User: The target is the DUF192 domain-containing protein from Guyparkeria, and the binder is a nanobody. Each chain is numbered sequentially from its first residue.
Target sequence: MWLGGERFQVELATTPTSRQRGLMHRPPLADNQGMLFIYPDEAPRSFWMKNVSFAIDILYLDADWRLVQRHESVPPCRRDPCPGYPSDAAARYVLELSAGTASRLSLERGTQIDPPVPVDAPKKKAPD
Starting nanobody: EVQLVESGGGLVQPGGSLRLSCAASGYTSSINGMGWYRQAPGKGREFVAAISRSGGTNYADSVKGRFTISRDNSKNTVYLQMNSLRAEDTAVYYCAAQTDGNGGLVYWGQGTQVTVSS

Modelled complex:
């Protein structure tokens, strides 16, 4: 997907299981990598950093792909229960990026995000 | 569906105490954890304290030693004992319940105002 004129490779989390796992037990994201969580509904969300060993930016998007909340440079969780980082507003998509990316690209509340495009083919497209 | 009702907010002098309550009802067997968040004017909602189903607790650094989260296992009710209150604790306090792991549904109460003023 394209953010601030730069191409990012994002992993999609589209099922209850993949969304629950998220970035758990993963190595740190590269500067051009992220994870996009896709929900069937628009609702208040809260993310935590359980079993995520590196800092990230958490961006909450409404059904129109508008950024409604962000949490920048969210640290790893050291003690259960982990703190939640809420969307405050209803969100349908959540984008996790390497820490500091949102500020670097000026991704602020109200920013319109372009929906993801498929990676280069010959592969069949999957629904987002 | 889960409903959360907060109570116990009010006006208190610096150094005073308040005890907030949050009662959960509905499909409460799905709740994995409950906690308290607060929102001061012009700021986002910030974490205050959480308690897990197993009884583990976590606190924001700004409230450690002053606030205590607890729960009544039989009543699906979570309490926040707030001692040694300061002006910077002034906020709307929200109860939250999370039914899934990371990124799942979160339920919010309506909020209760806590004002610390001399």
Everything said here about structure and binding is a computed, plausible prediction from a structural model, and none of it has been measured. The first design is Gly103Phe + Gly104Leu, both in CDR3. In the starting nanobody, Gly103 only grazes the target's Tyr39 and Phe47, and Gly104 grazes Ser46. Is the predicted effect of this pair on affinity positive, negative, or null?

Expert: Null, by the prediction, so the starting nanobody stays the current lead. Phe103 now packs against the target's Trp48, and Leu104 forms a backbone-to-backbone hydrogen bond with Ser46. In exchange, two side-chain hydrogen bonds disappear: Gln98 to the backbone of Ser46, and Asn102 to the backbone of Trp48. The new aromatic contact is probably offset by those lost polar ones.

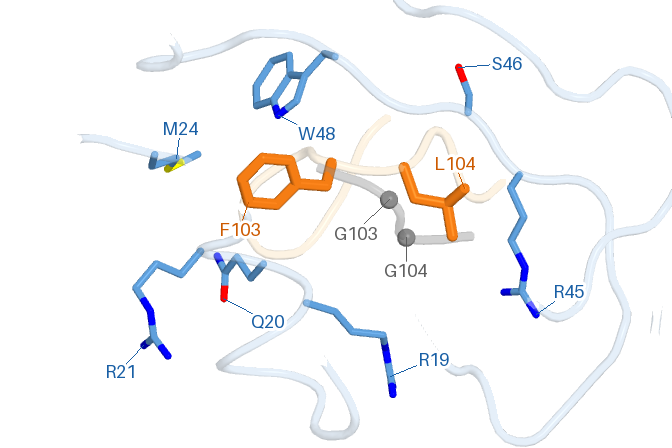
Gly103Phe + Gly104Leu, with the old side chains in gray, the new ones in orange and target residues including Ser46 and Trp48 in blue. In every panel, a dashed line is a polar contact in that particular model; the text follows the consensus of the predictions, so the two can differ.

User: Next is Leu105Arg on the same lead. Leu105 is near the end of CDR3 and has no steady contact with the target. True or false: the Leu105Arg variant is predicted to outperform the current lead in binding the target.

Expert: True, it is predicted to outperform it, and Arg105 is carried forward. The new side chain forms a salt bridge with the target's Asp41 and packs on Ala43. Nearby, the backbones of Asn102 and Gly103 gain hydrogen bonds to Gln20 and Arg45, and Asn58 in CDR2 now packs on Arg79. The likely reason is charge: a positive side chain suits a spot beside a negative aspartate, where leucine had nothing to pair with.

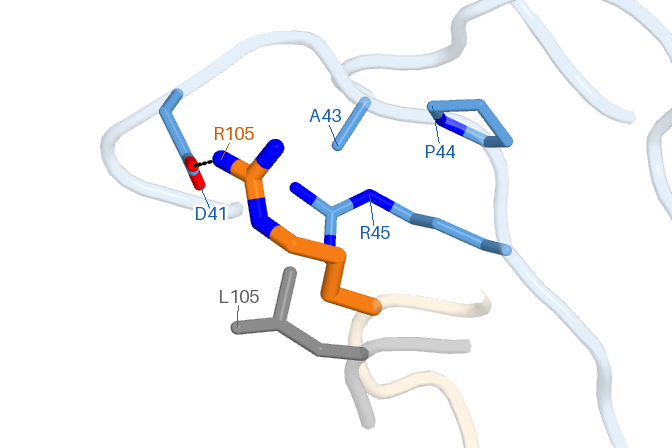
Leu105Arg beside the target's Asp41, Ala43, Pro44 and Arg45.

User: With Arg105 in place, take Gln98Asp + Val106Trp, at either end of CDR3. The side chain of Gln98 hydrogen-bonds to the backbone of Ser46 and packs on Trp48. Val106 shares a backbone-to-backbone hydrogen bond with Pro44 and packs on the target's Arg45 and Ser46. Does this variant bind the target more tightly than the current lead does, as predicted?

Expert: No, less tightly, according to the prediction, so the lead is unchanged. Asp98 loses the hydrogen bond to Ser46 and has only a faint contact with Trp48. Trp106 keeps the backbone bond to Pro44 and reaches Ser46 and Gly84, but leaves Arg45. The loss of glutamine's polar contact may matter, though the two substitutions came together and can't be separated.

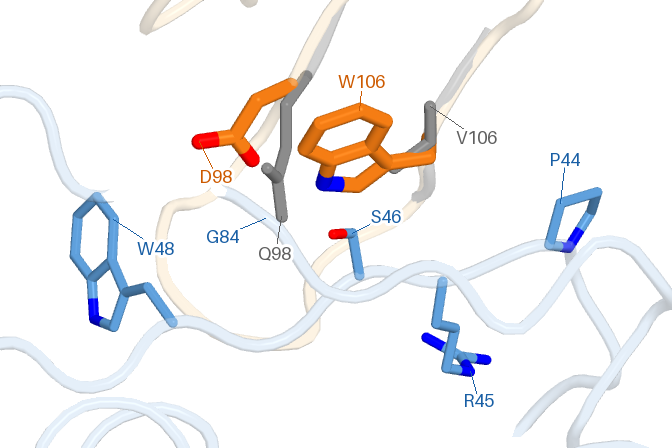
Gln98Asp + Val106Trp, with the target's Pro44, Arg45, Ser46, Trp48 and Gly84.

User: Now Gly101Val, in the middle of CDR3. Gly101 has slight contact with the target's Gln20 and Trp48. Would this variant be a stronger or a weaker predicted candidate for binding the target?

Expert: Neither; it is predicted to be equivalent, and the lead stays as it was. Val101 makes the same slight contacts with Gln20 and Trp48, while the neighboring Asn102 loses its backbone hydrogen bond to Gln20. The added nonpolar bulk appears to find no surface to pack against.

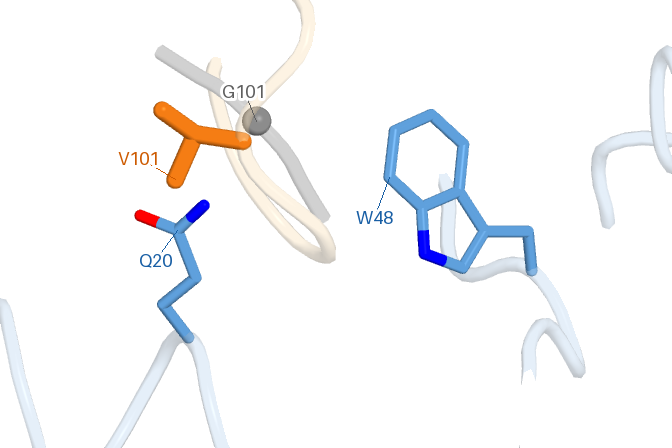
Gly101Val near the target's Gln20 and Trp48.

User: The next design moves to other loops: Gly33Arg in CDR1 + Ile51Leu in CDR2. Gly33 has no steady contact, and Ile51 just reaches Pro81. Is the predicted effect on affinity positive, negative, or null?

Expert: Positive, by the prediction, and both substitutions join the current lead. Arg33 packs on the target's Trp48, and its side chain hydrogen-bonds to the backbone of Cys82. Leu51 touches Pro81 as lightly as isoleucine did. Asn102 gains a backbone hydrogen bond to Tyr39, while Asn58 no longer packs on Arg79. Arg33 brings most of the new contact, so it is the likelier source of the gain, but neither substitution is tested alone.

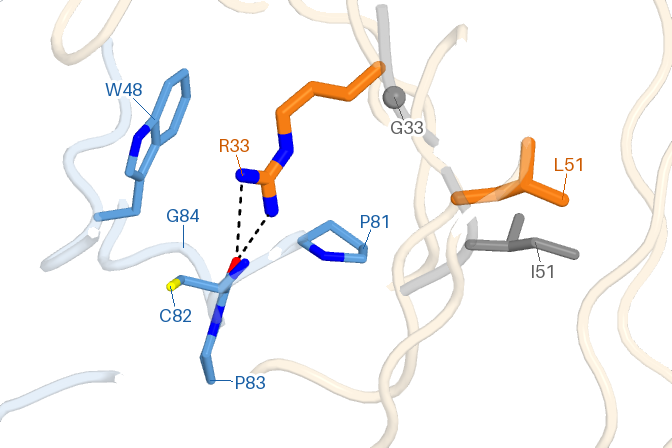
Gly33Arg + Ile51Leu, with the target's Trp48, Pro81, Cys82, Pro83 and Gly84.

User: Back in CDR3, consider Asp100Leu + Gly104Asn. Asp100 has a marginal contact with Trp48, and Gly104 lies lightly against Tyr39, Pro44, Arg45 and Ser46 of the target. True or false: this variant is predicted to outperform the current lead.

Expert: False, the two are predicted to tie, and the lead does not change. Leu100 adds a light touch on Gln20 to the one on Trp48, and Asn104 makes the same weak contacts as glycine. Elsewhere, Asn58 packs on Arg79 again, but Gln98 no longer packs on Trp48. Neither new side chain gains a firm contact, which fits a flat result.

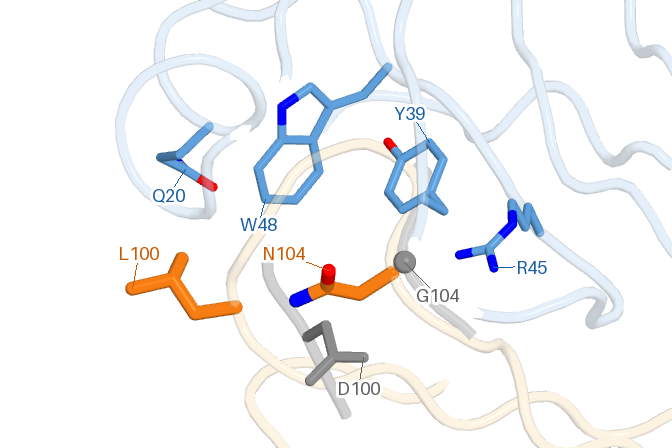
Asp100Leu + Gly104Asn, with the target's Gln20, Tyr39, Arg45 and Trp48.

User: Next comes Arg33Tyr + Val106Thr. Arg33 packs on Trp48 and hydrogen-bonds through its side chain to the backbone of Cys82. Val106 packs on Arg45 and Ser46 and keeps its backbone bond with Pro44. Does this variant bind more tightly than the current lead, as predicted?

Expert: No, less tightly, by the prediction, so Arg33 and Val106 remain. Tyr33 packs on Trp48 and Pro81 and hydrogen-bonds to Asp80, but gives up the bond to Cys82. Thr106 keeps the Pro44 bond, packs on Arg45 and adds a side-chain hydrogen bond to the backbone of Ser46. Gln98 loses its packing on Trp48, and the binder's Lys64 now lies close to the target's Arg79, where like charges should repel. That may contribute, but the contacts don't clearly explain the drop.

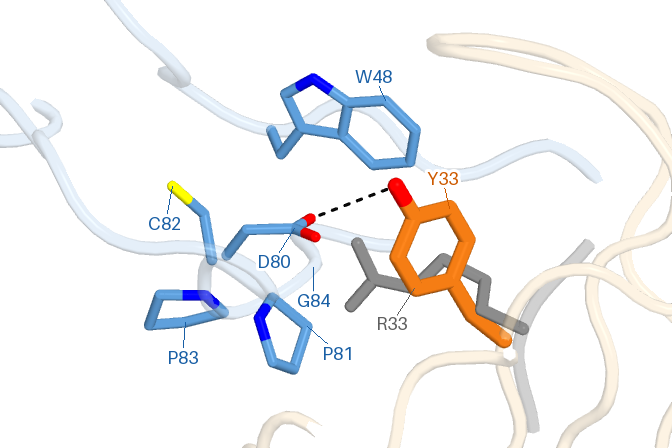
Arg33Tyr, with the target's Trp48, Asp80, Pro81, Cys82, Pro83 and Gly84.

User: What about Asp100Gly + Asn102Leu? Asp100 still has only its marginal contact with Trp48. Asn102, at the center of CDR3, packs on Phe47 and Trp48, hydrogen-bonds through its side chain to the backbone of Trp48, and through its own backbone to Tyr39. Would this be a stronger or a weaker predicted candidate?

Expert: Stronger, it seems from the prediction, and both substitutions are carried forward. Leu102 packs on Phe37, Phe47 and Trp48, and its backbone hydrogen-bonds to Gln20 and Tyr39. The side-chain bond to Trp48 is gone, and Gly100 has no steady contact. A nonpolar side chain probably suits this aromatic patch better than a polar one, although the change at 100 came with it.

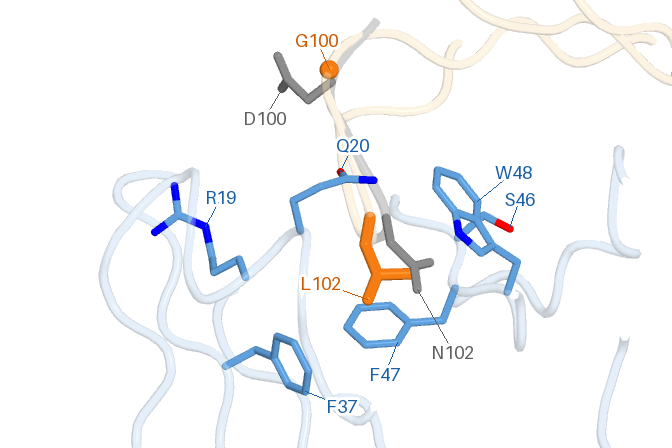
Asp100Gly + Asn102Leu, with target residues including Gln20, Phe37, Phe47 and Trp48.

User: On that lead, try Leu102Gly + Gly103Thr. Leu102 has the contacts just described. Gly103 uses its backbone to bond with Arg45 and with the backbone of Ser46. Is the predicted effect on affinity positive, negative, or null?

Expert: Negative, and the predicted loss is large; the lead stands. Gly102 retains only a backbone-to-backbone hydrogen bond with Trp48. Thr103 hydrogen-bonds through its side chain to the backbones of Arg19 and Gln20, packs on Arg19 and Phe47, and bonds through its backbone to Tyr39. Removing leucine's nonpolar side chain from the aromatic patch is a likely cause, but the change at 103 may share in it.

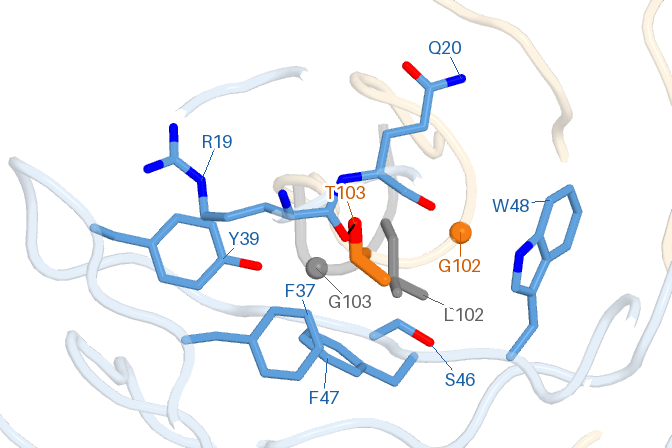
Leu102Gly + Gly103Thr, with target residues including Arg19, Gln20, Tyr39, Phe47 and Trp48.

User: Then Gln98Met + Gly101Arg. Gln98 still bonds to the backbone of Ser46 and packs on Trp48, and Gly101 still only skims Gln20 and Trp48. True or false: this variant is predicted to outperform the current lead.

Expert: False, it is predicted to underperform by a wide margin, so the lead is kept. Met98 packs on Ser46 but cannot replace glutamine's side-chain hydrogen bond, and it leaves Trp48. Arg101 makes no more contact than glycine did. Leu102 also loses its backbone bonds to Gln20 and Tyr39 and its packing on Phe37. The missing polar contact at 98 is a plausible factor, but the pair does not show which substitution does the harm.

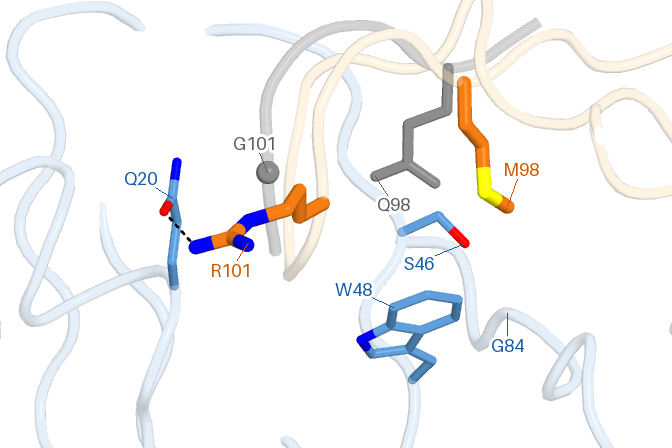
Gln98Met + Gly101Arg, with the target's Gln20, Ser46, Trp48 and Gly84.

User: Next, Asn58Ser in CDR2 + Arg105Glu in CDR3. The side chain of Asn58 hydrogen-bonds to the backbones of Arg79 and Pro81 and packs on Pro81. In the current lead, Arg105 packs on Ala43. Does this variant bind more tightly, as predicted?

Expert: No, far less tightly, by the prediction, and the lead holds. The model cannot place either new residue reliably, so there are no contacts to interpret. Glutamate does put a negative charge near the target's Asp41, which is likely unfavorable, but the share owed to each substitution is unknown.

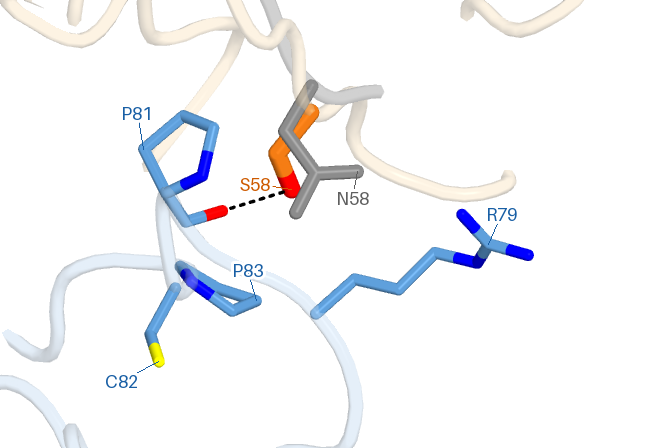
Asn58Ser, with the target's Arg79, Pro81, Cys82 and Pro83.

User: Now two CDR2 changes, Ser52Tyr + Asn58Leu. Ser52 packs on Pro81, and Asn58 has its two side-chain hydrogen bonds and its packing on the same proline. Would this be a stronger or a weaker predicted candidate?

Expert: Much weaker, it seems from the prediction, so nothing is carried forward. Tyr52 packs on Pro81 and hydrogen-bonds to the backbone of Cys82. Leu58 packs on Pro81 and Pro83 but has lost both hydrogen bonds, since its side chain is nonpolar. Arg33 also loses its bond to Cys82, and the framework residues Tyr37 and Phe47 leave Gly84 and Pro83. The lost polar contacts at 58 are a likely part of the problem, but this pair alone cannot prove it.

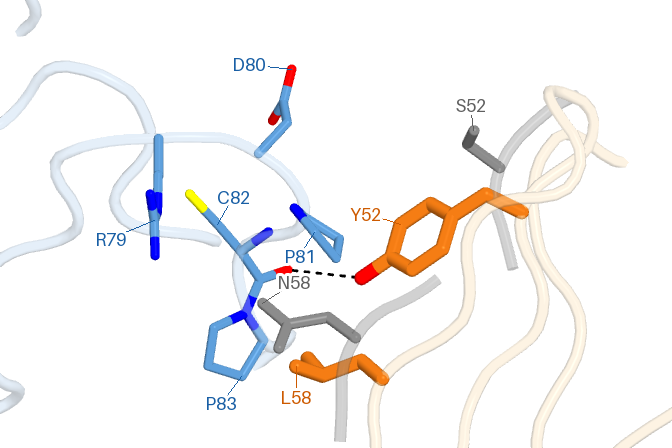
Ser52Tyr + Asn58Leu, with the target's Arg79, Asp80, Pro81, Cys82 and Pro83.

User: Asn58Phe then tests that position by itself, replacing the same asparagine contacts with Arg79 and Pro81. Is the predicted effect on affinity positive, negative, or null?

Expert: Negative, again with a large predicted loss, and Asn58 stays in the lead. Phe58 packs on Arg79, Pro81 and Pro83, yet it makes no hydrogen bond. Tyr37 no longer packs on Gly84, nor the binder's Arg45 on the target's Asp88. With only one residue changed, the loss belongs to this substitution, and the likely reason is that aromatic packing does not make up for asparagine's polar contacts.

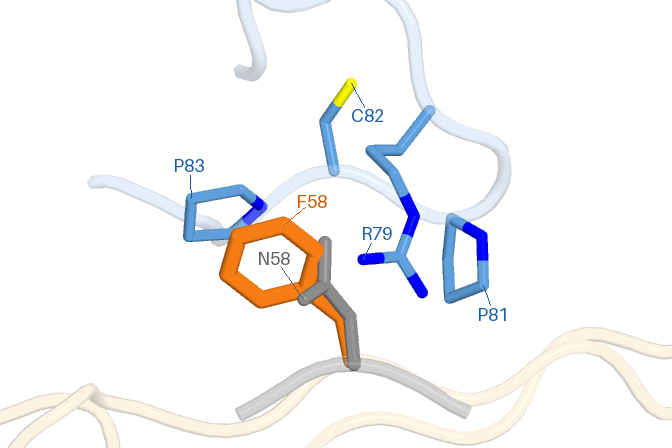
Asn58Phe, with the target's Arg79, Pro81, Cys82 and Pro83.

User: Next is Arg33Trp + Gly103Tyr. Arg33 packs on Trp48 and bonds to the backbone of Cys82, while Gly103 has its backbone bonds with Arg45 and Ser46. True or false: this variant is predicted to outperform the current lead.

Expert: False, it is predicted to fall far short, and the lead is unchanged. Trp33 still packs on Trp48 but loses the bond to Cys82. Tyr103 packs on a broad set of residues, including Phe37, Tyr39, Phe47, Tyr60 and Val94, and hydrogen-bonds to Glu96. Its backbone bond with Ser46 is gone, however, as are Ala50's packing on Pro81 and Asn58's bond to Arg79. Those losses may outweigh the gains, but the contacts don't fully account for so large a drop.

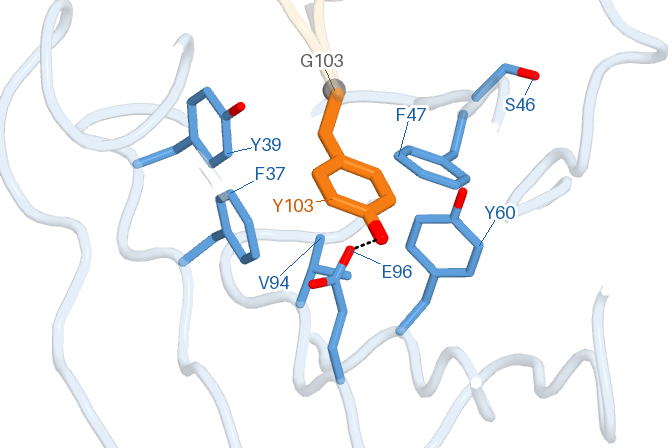
Gly103Tyr, with target residues including Phe37, Tyr39, Phe47, Tyr60, Val94 and Glu96.

User: And Gly103Asn alone, replacing the same glycine and its backbone bonds with Arg45 and Ser46? Does it bind more tightly than the current lead, as predicted?

Expert: No, far less tightly, according to the prediction, so Gly103 stays. The side chain of Asn103 hydrogen-bonds to the backbones of Arg19 and Trp48 and packs on Phe47, and its backbone bonds to Tyr39. But the bonds to Arg45 and Ser46 are lost, and Leu102 gives up its backbone bonds to Gln20 and Tyr39 and its packing on Phe37. The new polar contacts probably don't repay that disruption.

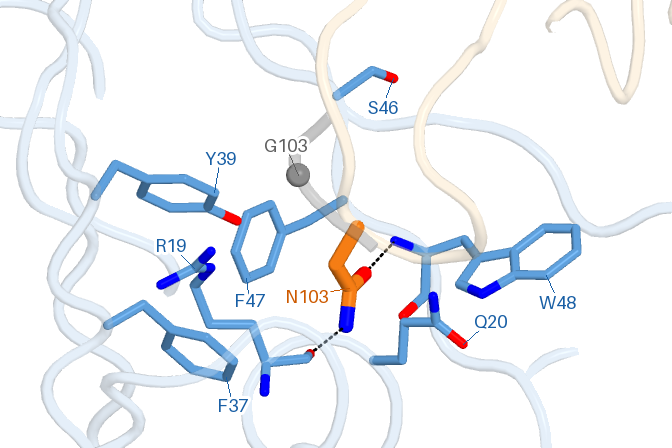
Gly103Asn, with target residues including Arg19, Tyr39, Ser46, Phe47 and Trp48.

User: Which design is the best overall, then?

Expert: The lead that emerged from Asp100Gly + Asn102Leu. It differs from the starting nanobody by Gly33Arg, Ile51Leu, Asp100Gly, Asn102Leu and Leu105Arg, and is predicted to bind far better than that start, with moderate confidence in the modelled interface.
Best design: EVQLVESGGGLVQPGGSLRLSCAASGYTSSINRMGWYRQAPGKGREFVAALSRSGGTNYADSVKGRFTISRDNSKNTVYLQMNSLRAEDTAVYYCAAQTGGLGGRVYWGQGTQVTVSS

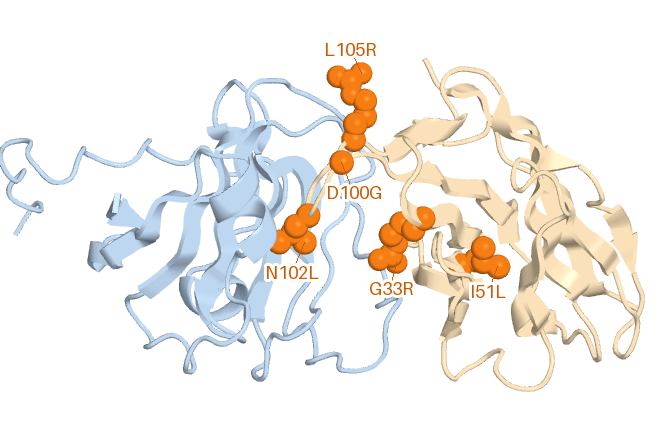
The whole complex, with the target in pale blue, the nanobody in pale orange and the side chains that differ from the start as orange spheres.

User: What does this target want from a binder?

Expert: The predictions favor a binder that grips two regions of the target: the stretch from Phe37 to Trp48, and the loop from Arg79 to Asp88.

On the loop, position 58 carries much of the interface and favors asparagine, whose side chain both hydrogen-bonds and packs. Phenylalanine alone is predicted to cost a great deal, and serine and leucine fare as badly in pairs. Position 33 favors arginine, which reaches both Trp48 and Cys82; tyrosine and tryptophan do worse, though only in combination with other changes. Framework residues Tyr37, Phe47 and Trp108 pack around Pro83, Gly84 and Pro86, and were never varied.

On the other stretch, position 102 favors a nonpolar side chain such as leucine against Phe37, Phe47 and Trp48. Position 98 appears to want glutamine's polar side chain, and position 106 a valine, but their alternatives were tried only in pairs. Position 105 favors a positive charge near Asp41: arginine alone improves on leucine, even though the final model shows it only packing on Ala43.

Position 103 favors glycine in the final design. Asparagine alone is predicted to be very harmful, and threonine and tyrosine also fail in pairs. Phenylalanine was neutral beside Gly104Leu, but in the starting nanobody, where Gly103 had no bond with Ser46 to lose. Position 101 has little to offer, since valine there changes nothing.

What to avoid, then, is trading asparagine 58 for bulk, adding a side chain at 103, or placing a negative charge near Asp41, the last being less certain. Nor should new contacts be taken as improvement in themselves: several variants gain them and are still predicted to bind worse.